# Side-chain substitutions in a minibinder against ribosomal protein bL12

The target is large ribosomal subunit protein bL12 from Mycoplasmatota.

Target sequence: MAKLTKAEFVSALKEMNIKEVMELIDGLKEEFGIDPTAVVAAAAAPAAEAAEEKTTFNVTLKSDGGNKLAVIKAVKDLLGLGLMDAKKLVESAPVLLKENVKKEEAEELKAKLTEAKAEITLD

Starting binder sequence: SHYSAAEEREAETLALGYAVLLMLAYMRGDDRLADKIIRRAGERIPLELLRRFMRRVERRARRSGKRTIYKLALAVRYMYQESVERANQ

The predicted pose of the binder on its target:
């Protein structure tokens, strides 16, 4: 038998609405002899896990990758620091560069600093 | 291995709860939630019991002719298939 694909399954859910799902849940005892309260409880844990998705990141310089002067320049330009401040920051690695950064900015910072051969982690 | 009646009831309750939640996740287009549901189903539901429940729901869908039971059967089948594939990786 052919495997049920995601596309086929999702397509079968077209035109289904929340009312139909609620009617299904309400009828579970009659159809399957299963307590609807227990079904709701079983559904709760995955939903709580989804709510914990990370929305901001901390950008950490782990090392300058042996390319200290290029990394200092990149840190200076990207963070808007004075040269001496950027130098001190890079020489303090491993060090936090910026905290609570949205995903898109964090990835841009990592990409640009990696071009200078810095080792970057996003936490 | 042997499963007690209580273990079978627990597995059926979990399978049903995860299947309904999976339907809701895909209705919302929430692929991340759908993936977590499938992973948790594979972790918590013995594969043999999930297969037995899948076949029971499929028989019920055929007998009832109810569209919602048919869609539930698809959800349980999809959950089972994905759990088997992940177990083989």
């Amino acid at each position: 038998m052919a495997k049920l694909t995601k596309a086929e399954f999702v397509s079968a859910l077209k035109e289904m609405n929340i009312k139909e799902v609620m009617e299904l849940i309400d009828g579970l005892k009659e159809e399957f002899g299963i307590d609807p309260t227990a079904v709701v409880a079983a559904a709760a844990a995955p939903a709580a896990e989804a709510a914990e998705e990370k929305t901001t990141f901390n950008v950490t310089l782990k090392s300058d990758g042996g390319n200290k002067l290029a990394v200092i320049k990149a840190v200076k330009d990207l963070l808007g620091l004075g040269l001496m401040d950027a130098k001190k920051l890079v020489e303090s690695a491993p060090v936090l560069l910026k905290e609570n950064v949205k995903k898109e900015e964090a990835e841009e910072l990592k990409a640009k600093l990696t071009e200078a051969k810095a080792e970057i982690t996003l936490d | 291995s042997h499963y007690s009646a209580a273990e079978e009831r627990e597995a059926e309750t979990l399978a049903l709860g995860y299947a309904v939640l999976l339907m809701l996740a895909y209705m919302r287009g929430d692929d991340r939630l759908a993936d977590k549901i499938i992973r948790r189903a594979g972790e918590r539901i013995p594969l043999e019991l999930l297969r037995r429940f899948m076949r029971r729901v499929e028989r019920r869908a055929r007998r009832s002719g109810k569209r919602t039971i048919y869609k539930l059967a698809l959800a349980v089948r999809y959950m089972y298939q994905e759990s088997v594939e992940r177990a083989n990786q």

Every structure and binding effect described here is predicted by computation, not measured.

## 1. Met27→Leu

What happens when leucine replaces Met27 in the binder's first helix?

Result: Predicted affinity falls. Methionine touches target Leu13, Met16, Asn17 and Val21, whereas leucine keeps only Leu13. A long, flexible chain probably spans this patch better than a shorter, branched one. The starting sequence remains the working design.

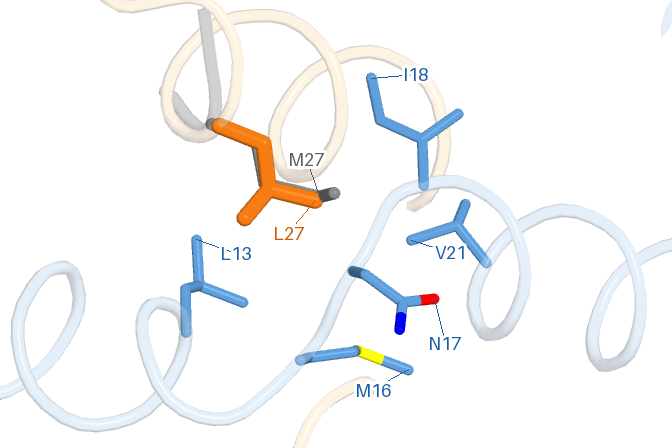
Met27→Leu, with the old side chain gray, the new one orange, and target Leu13, Met16, Asn17, Ile18 and Val21 blue. Each close-up shows one of several predicted models, with close polar atoms joined by dashes; the text counts only contacts that most of the models share.

## 2. Leu74→Lys

How does the binder fare with Leu74→Lys in its fourth helix?

Result: The substitution is predicted to be damaging and is dropped. Leucine rests against target Leu4 and Phe9. The lysine candidate cannot be placed reliably, so its contacts are unknown, but a charged group plausibly suits those nonpolar neighbors poorly.

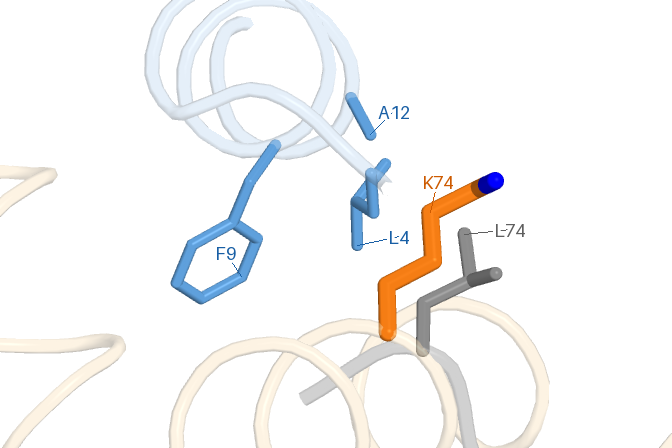
Leu74→Lys beside target Leu4, Phe9 and Ala12.

## 3. Thr13→Ile

What does Thr13→Ile do in the binder's first helix?

Result: Predicted affinity rises, and Ile13 joins the working design. Threonine touches target Ala38 and Val39, while isoleucine touches only Ala38. The benefit may come from removing a hydroxyl from a nonpolar surface, or from a salt bridge that appears elsewhere, between binder Arg39 and target Glu53.

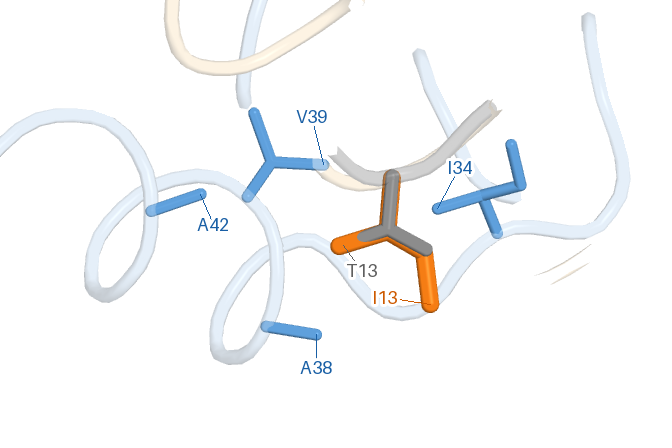
Thr13→Ile near target Ile34, Ala38, Val39 and Ala42, with the old binder superimposed on the new pose.

## 4. Leu74→Ile

Does it matter if binder Leu74 becomes its isomer, isoleucine?

Result: Predicted affinity falls sharply, so leucine stays. Isoleucine still meets target Phe9 but trades Leu4 for Ala12, and binder Lys71 loses its hydrogen bond to the backbone of target Ala12. Both side chains are hydrophobic, which suggests that shape matters: isoleucine branches closer to the backbone and distributes its bulk differently.

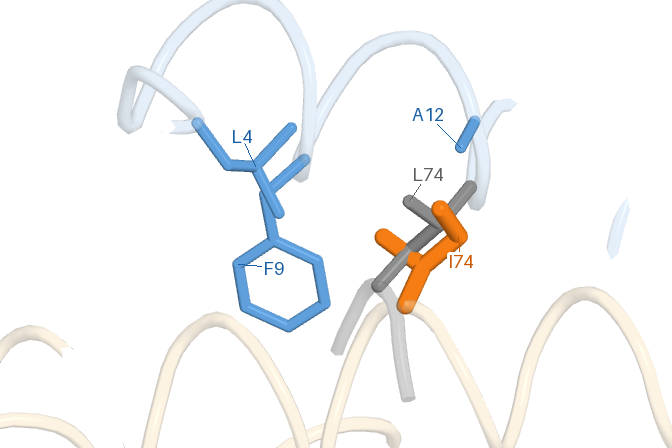
Leu74→Ile with target Leu4, Phe9 and Ala12.

## 5. Leu74→Glu

What follows from placing glutamate at binder position 74?

Result: This candidate is predicted to lose much of its affinity and is set aside. Glutamate reaches target Leu4 and Phe9 just as leucine does, but holding a carboxylate against them probably costs it favorable interactions with water. The salt bridge from binder Arg39 to target Glu53 also disappears.

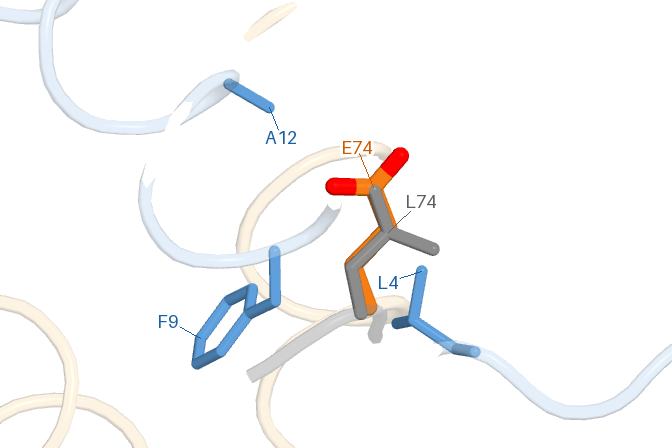
Leu74→Glu alongside target Leu4, Phe9 and Ala12.

## 6. Ile69→Asn

How does Ile69→Asn, early in the binder's fourth helix, affect the design?

Result: It is predicted to be severely damaging, and Ile69 is retained. Isoleucine lies against target Glu31 and Phe32. No dependable arrangement emerges for the asparagine candidate, so one can only infer that a small polar amide is a poor partner for the aromatic ring.

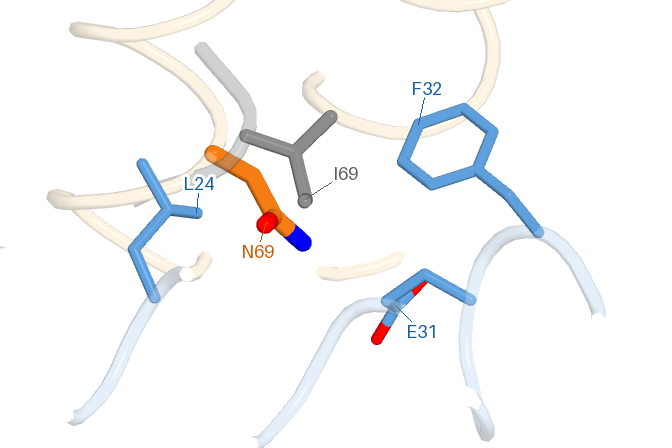
Ile69→Asn near target Leu24, Glu31 and Phe32.

## 7. Val57→Ile

Val57→Ile adds a carbon to a side chain in the binder's third helix. What is the effect?

Result: Predicted affinity falls, and the working design keeps valine. Either residue touches target Phe32, but with isoleucine, binder Arg56 loses its hydrogen bond to the Phe32 backbone, and binder Arg39 its salt bridge to target Glu53. The added bulk may shift how the helix sits.

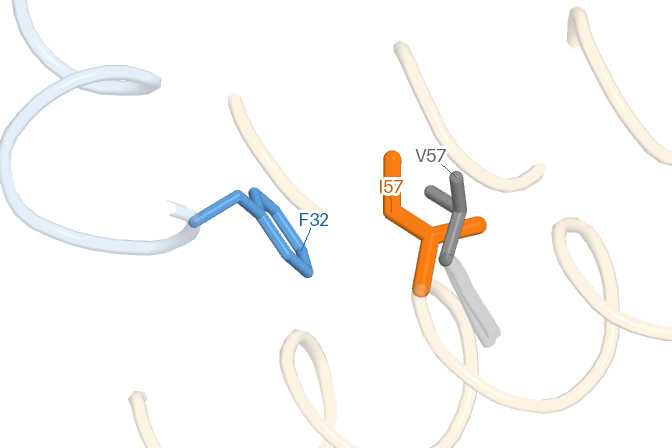
Val57→Ile beside target Phe32.

## 8. Leu74→Val

What if binder Leu74 is shortened to valine?

Result: Predicted affinity falls steeply, and the candidate is discarded. Its placement is too uncertain to show what becomes of leucine's contacts with target Leu4 and Phe9. Taken with lysine, isoleucine and glutamate, it suggests that this site needs leucine's reach and shape as well as its nonpolar character.

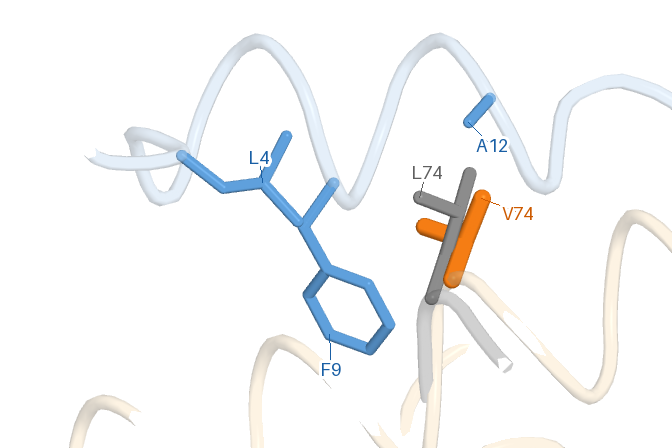
Leu74→Val with target Leu4, Phe9 and Ala12.

## 9. Leu21→Ala

How does the design respond to Leu21→Ala in the binder's first helix?

Result: The substitution is predicted to be advantageous and is carried forward. Alanine preserves leucine's contact with target Ala43. Elsewhere, binder Val20, Ile37 and Arg77 gain contacts with target Ala43, Pro46 and Leu4, respectively, although binder Met27 loses target Leu13. The smaller side chain may let its neighbors settle closer to the target.

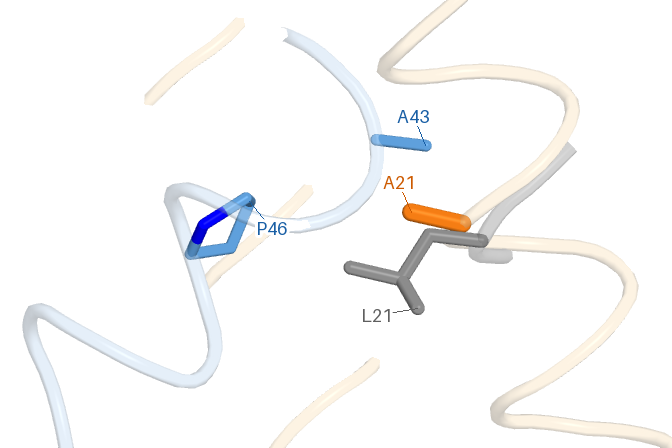
Leu21→Ala near target Ala43 and Pro46.

## 10. Val57→Leu

What does leucine do in place of binder Val57?

Result: Predicted affinity falls by a wide margin, so valine remains. Leucine still touches target Phe32, but binder Arg56 and Ile69 both lose their packing against it, and the Arg56 hydrogen bond to its backbone breaks. As with isoleucine, a larger residue seems to disturb the binder side chains gathered around this ring.

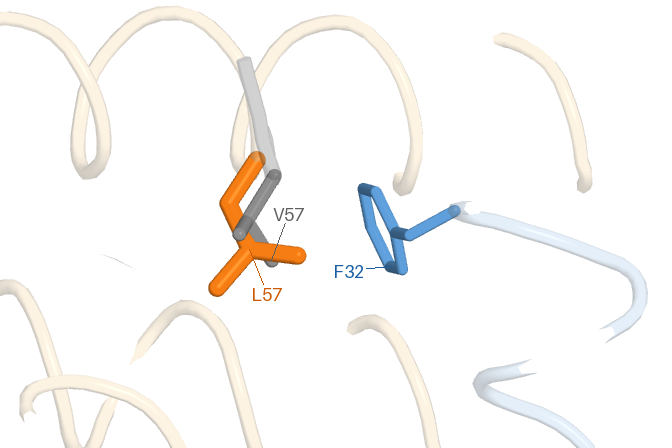
Val57→Leu beside target Phe32.

## 11. Lys71→Ile

Lys71→Ile removes a charge from the binder's fourth helix. How does this candidate compare?

Result: The substitution is predicted to be tolerated, with no clear gain, and is not adopted. Lysine forms a hydrogen bond to the backbone of target Ala12 and leans on Met16. Isoleucine gives up that bond, keeps Met16 and adds target Leu13. The new nonpolar contact may roughly offset the lost polar one.

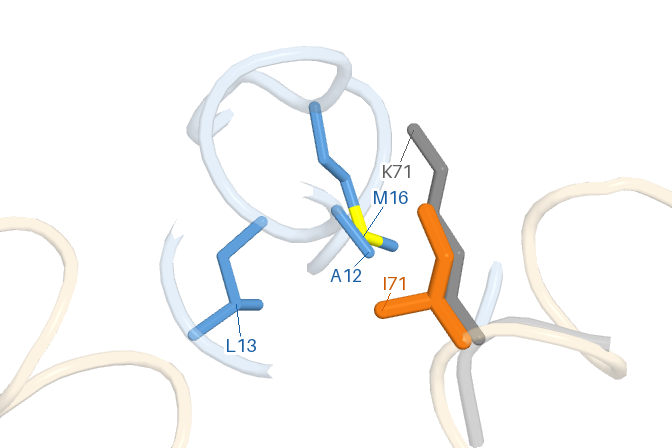
Lys71→Ile with target Ala12, Leu13 and Met16.

## 12. Glu12→Leu

What comes of Glu12→Leu in the binder's first helix?

Result: Predicted affinity rises, and the working design takes on Leu12. Glutamate only grazes target Ile34, whereas leucine sits against it. Binder Ile13 also gains target Ile34 and Val39, while binder Leu16 exchanges target Leu28 and Val39 for Phe32. Replacing the charge probably extends the hydrophobic face that this helix presents.

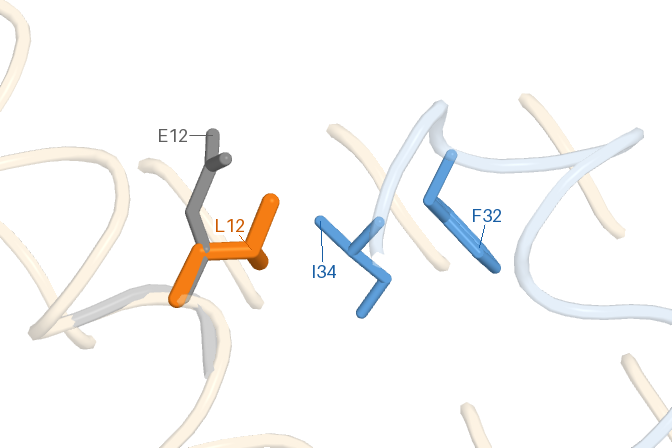
Glu12→Leu near target Phe32 and Ile34.

## 13. Leu22→Phe

What is the effect of an aromatic ring at binder position 22, in the first helix?

Result: Leu22→Phe is predicted to be strongly damaging and is left out. Both residues contact target Phe9. Farther off, binder Ile13 loses target Val39, binder Leu33 loses target Pro46, and binder Leu16 returns to its earlier partners. The ring may push the interface out of register, though these shifts do not clearly explain so large a loss.

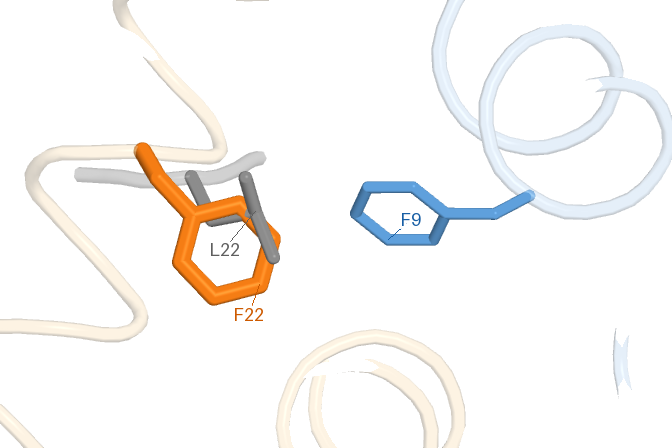
Leu22→Phe beside target Phe9.

## 14. Gln81→Tyr

How does Gln81→Tyr, late in the binder's fourth helix, turn out?

Result: Predicted affinity is about unchanged, and glutamine stays. It touches target Lys3 and Leu4 and forms a hydrogen bond to the Leu4 backbone. Tyrosine instead lies against target Ala2 and Lys3, while binder Arg77 leaves Leu4 and bonds to the Ala2 backbone. These appear to be comparable ways of holding the target's N-terminus.

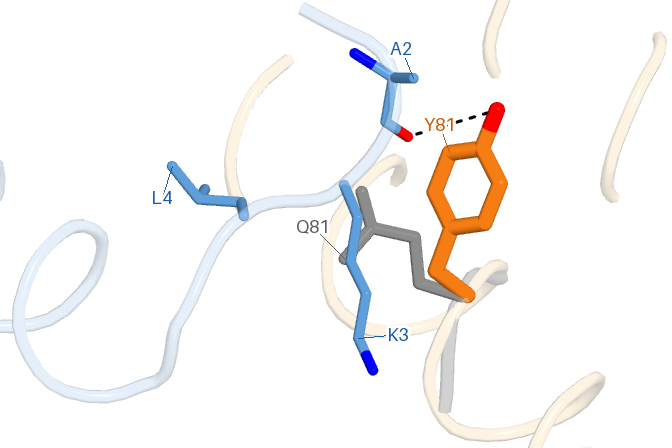
Gln81→Tyr with target Ala2, Lys3 and Leu4.

## 15. Glu85→Asn

What happens when Glu85, near the binder's C-terminus, becomes asparagine?

Result: The substitution is predicted to be tolerated but offers no clear benefit, so Glu85 is kept. Glutamate forms a salt bridge with target Lys3, which asparagine scarcely reaches. The bridge apparently contributes little, as is common for ion pairs exposed to water.

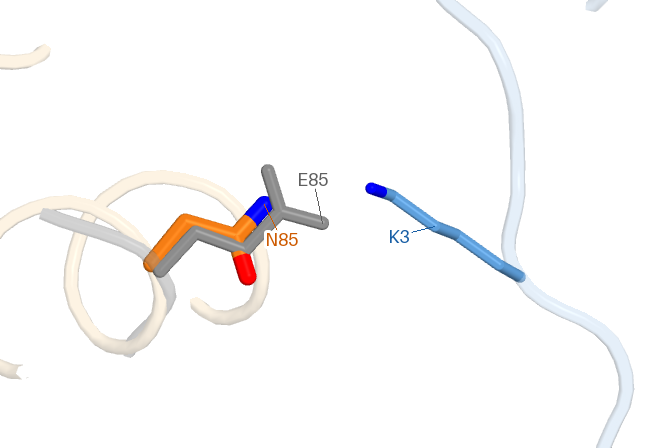
Glu85→Asn beside target Lys3.

## 16. Leu16→Met

How does methionine compare with Leu16 in the binder's first helix?

Result: Predicted affinity falls, and leucine is retained. Leucine touches target Phe32 and Ile34, while methionine keeps Ile34 and swaps Phe32 for Leu28. Binder Ile13 loses target Ala38 and Val39, and binder Tyr18 moves from target Pro46 to Ala43. Other contacts form, but the helix seems to sit less favorably overall.

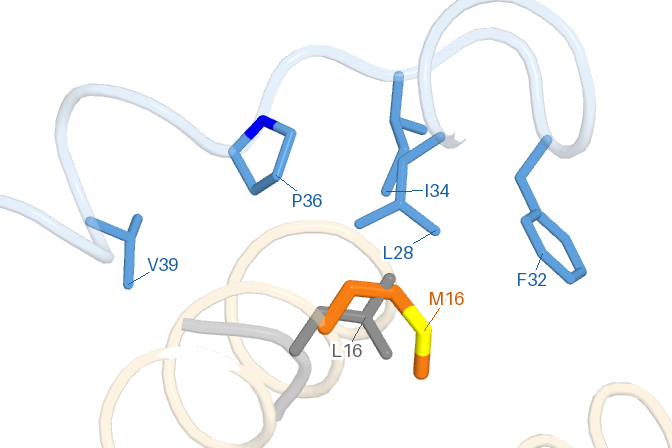
Leu16→Met among target Leu28, Phe32, Ile34, Pro36 and Val39.

## The final design and what the predictions favor

The best design combines Thr13→Ile + Leu21→Ala + Glu12→Leu, and its predicted binding is far better than that of the start.

Final binder sequence: SHYSAAEEREALILALGYAVALMLAYMRGDDRLADKIIRRAGERIPLELLRRFMRRVERRARRSGKRTIYKLALAVRYMYQESVERANQ

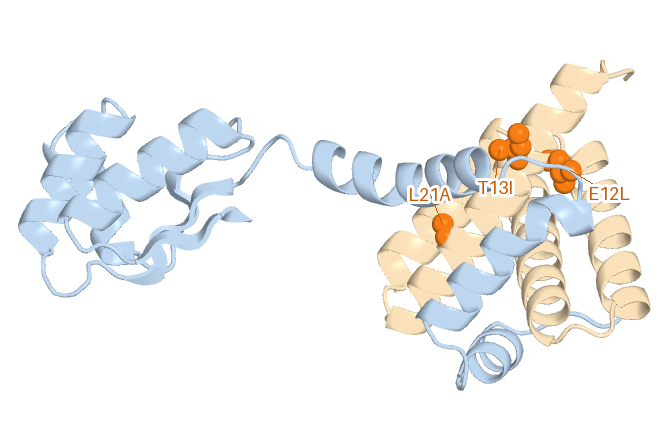
The final complex, with the target pale blue, the binder pale orange and side chains that differ from the start as orange spheres.

The predictions favor a closely fitted hydrophobic face on the binder's first helix. Leu12, Ile13 and Leu16 together cover target Phe32, Ile34, Ala38 and Val39, and a small alanine at binder position 21 suits target Ala43. Methionine is preferred to leucine at binder position 27, where it spans target Leu13, Met16, Asn17 and Val21, but the preference reverses at binder position 16.

The target's Phe9 and Phe32 appear to be especially demanding. Against Phe9, the predictions favor leucine at binder positions 22 and 74. Around Phe32, they favor a compact Val57, which leaves binder Arg56 able to bond to the target backbone. Binder Ile69 is also much preferred to asparagine, although its contact with Phe32 is absent from the final model.

Binder positions 71, 81 and 85 look more forgiving, each giving up a polar interaction at little predicted cost. The substitutions to avoid are those that put charge or branching near the backbone at binder position 74, a polar amide at 69, or extra bulk at 22 or 57.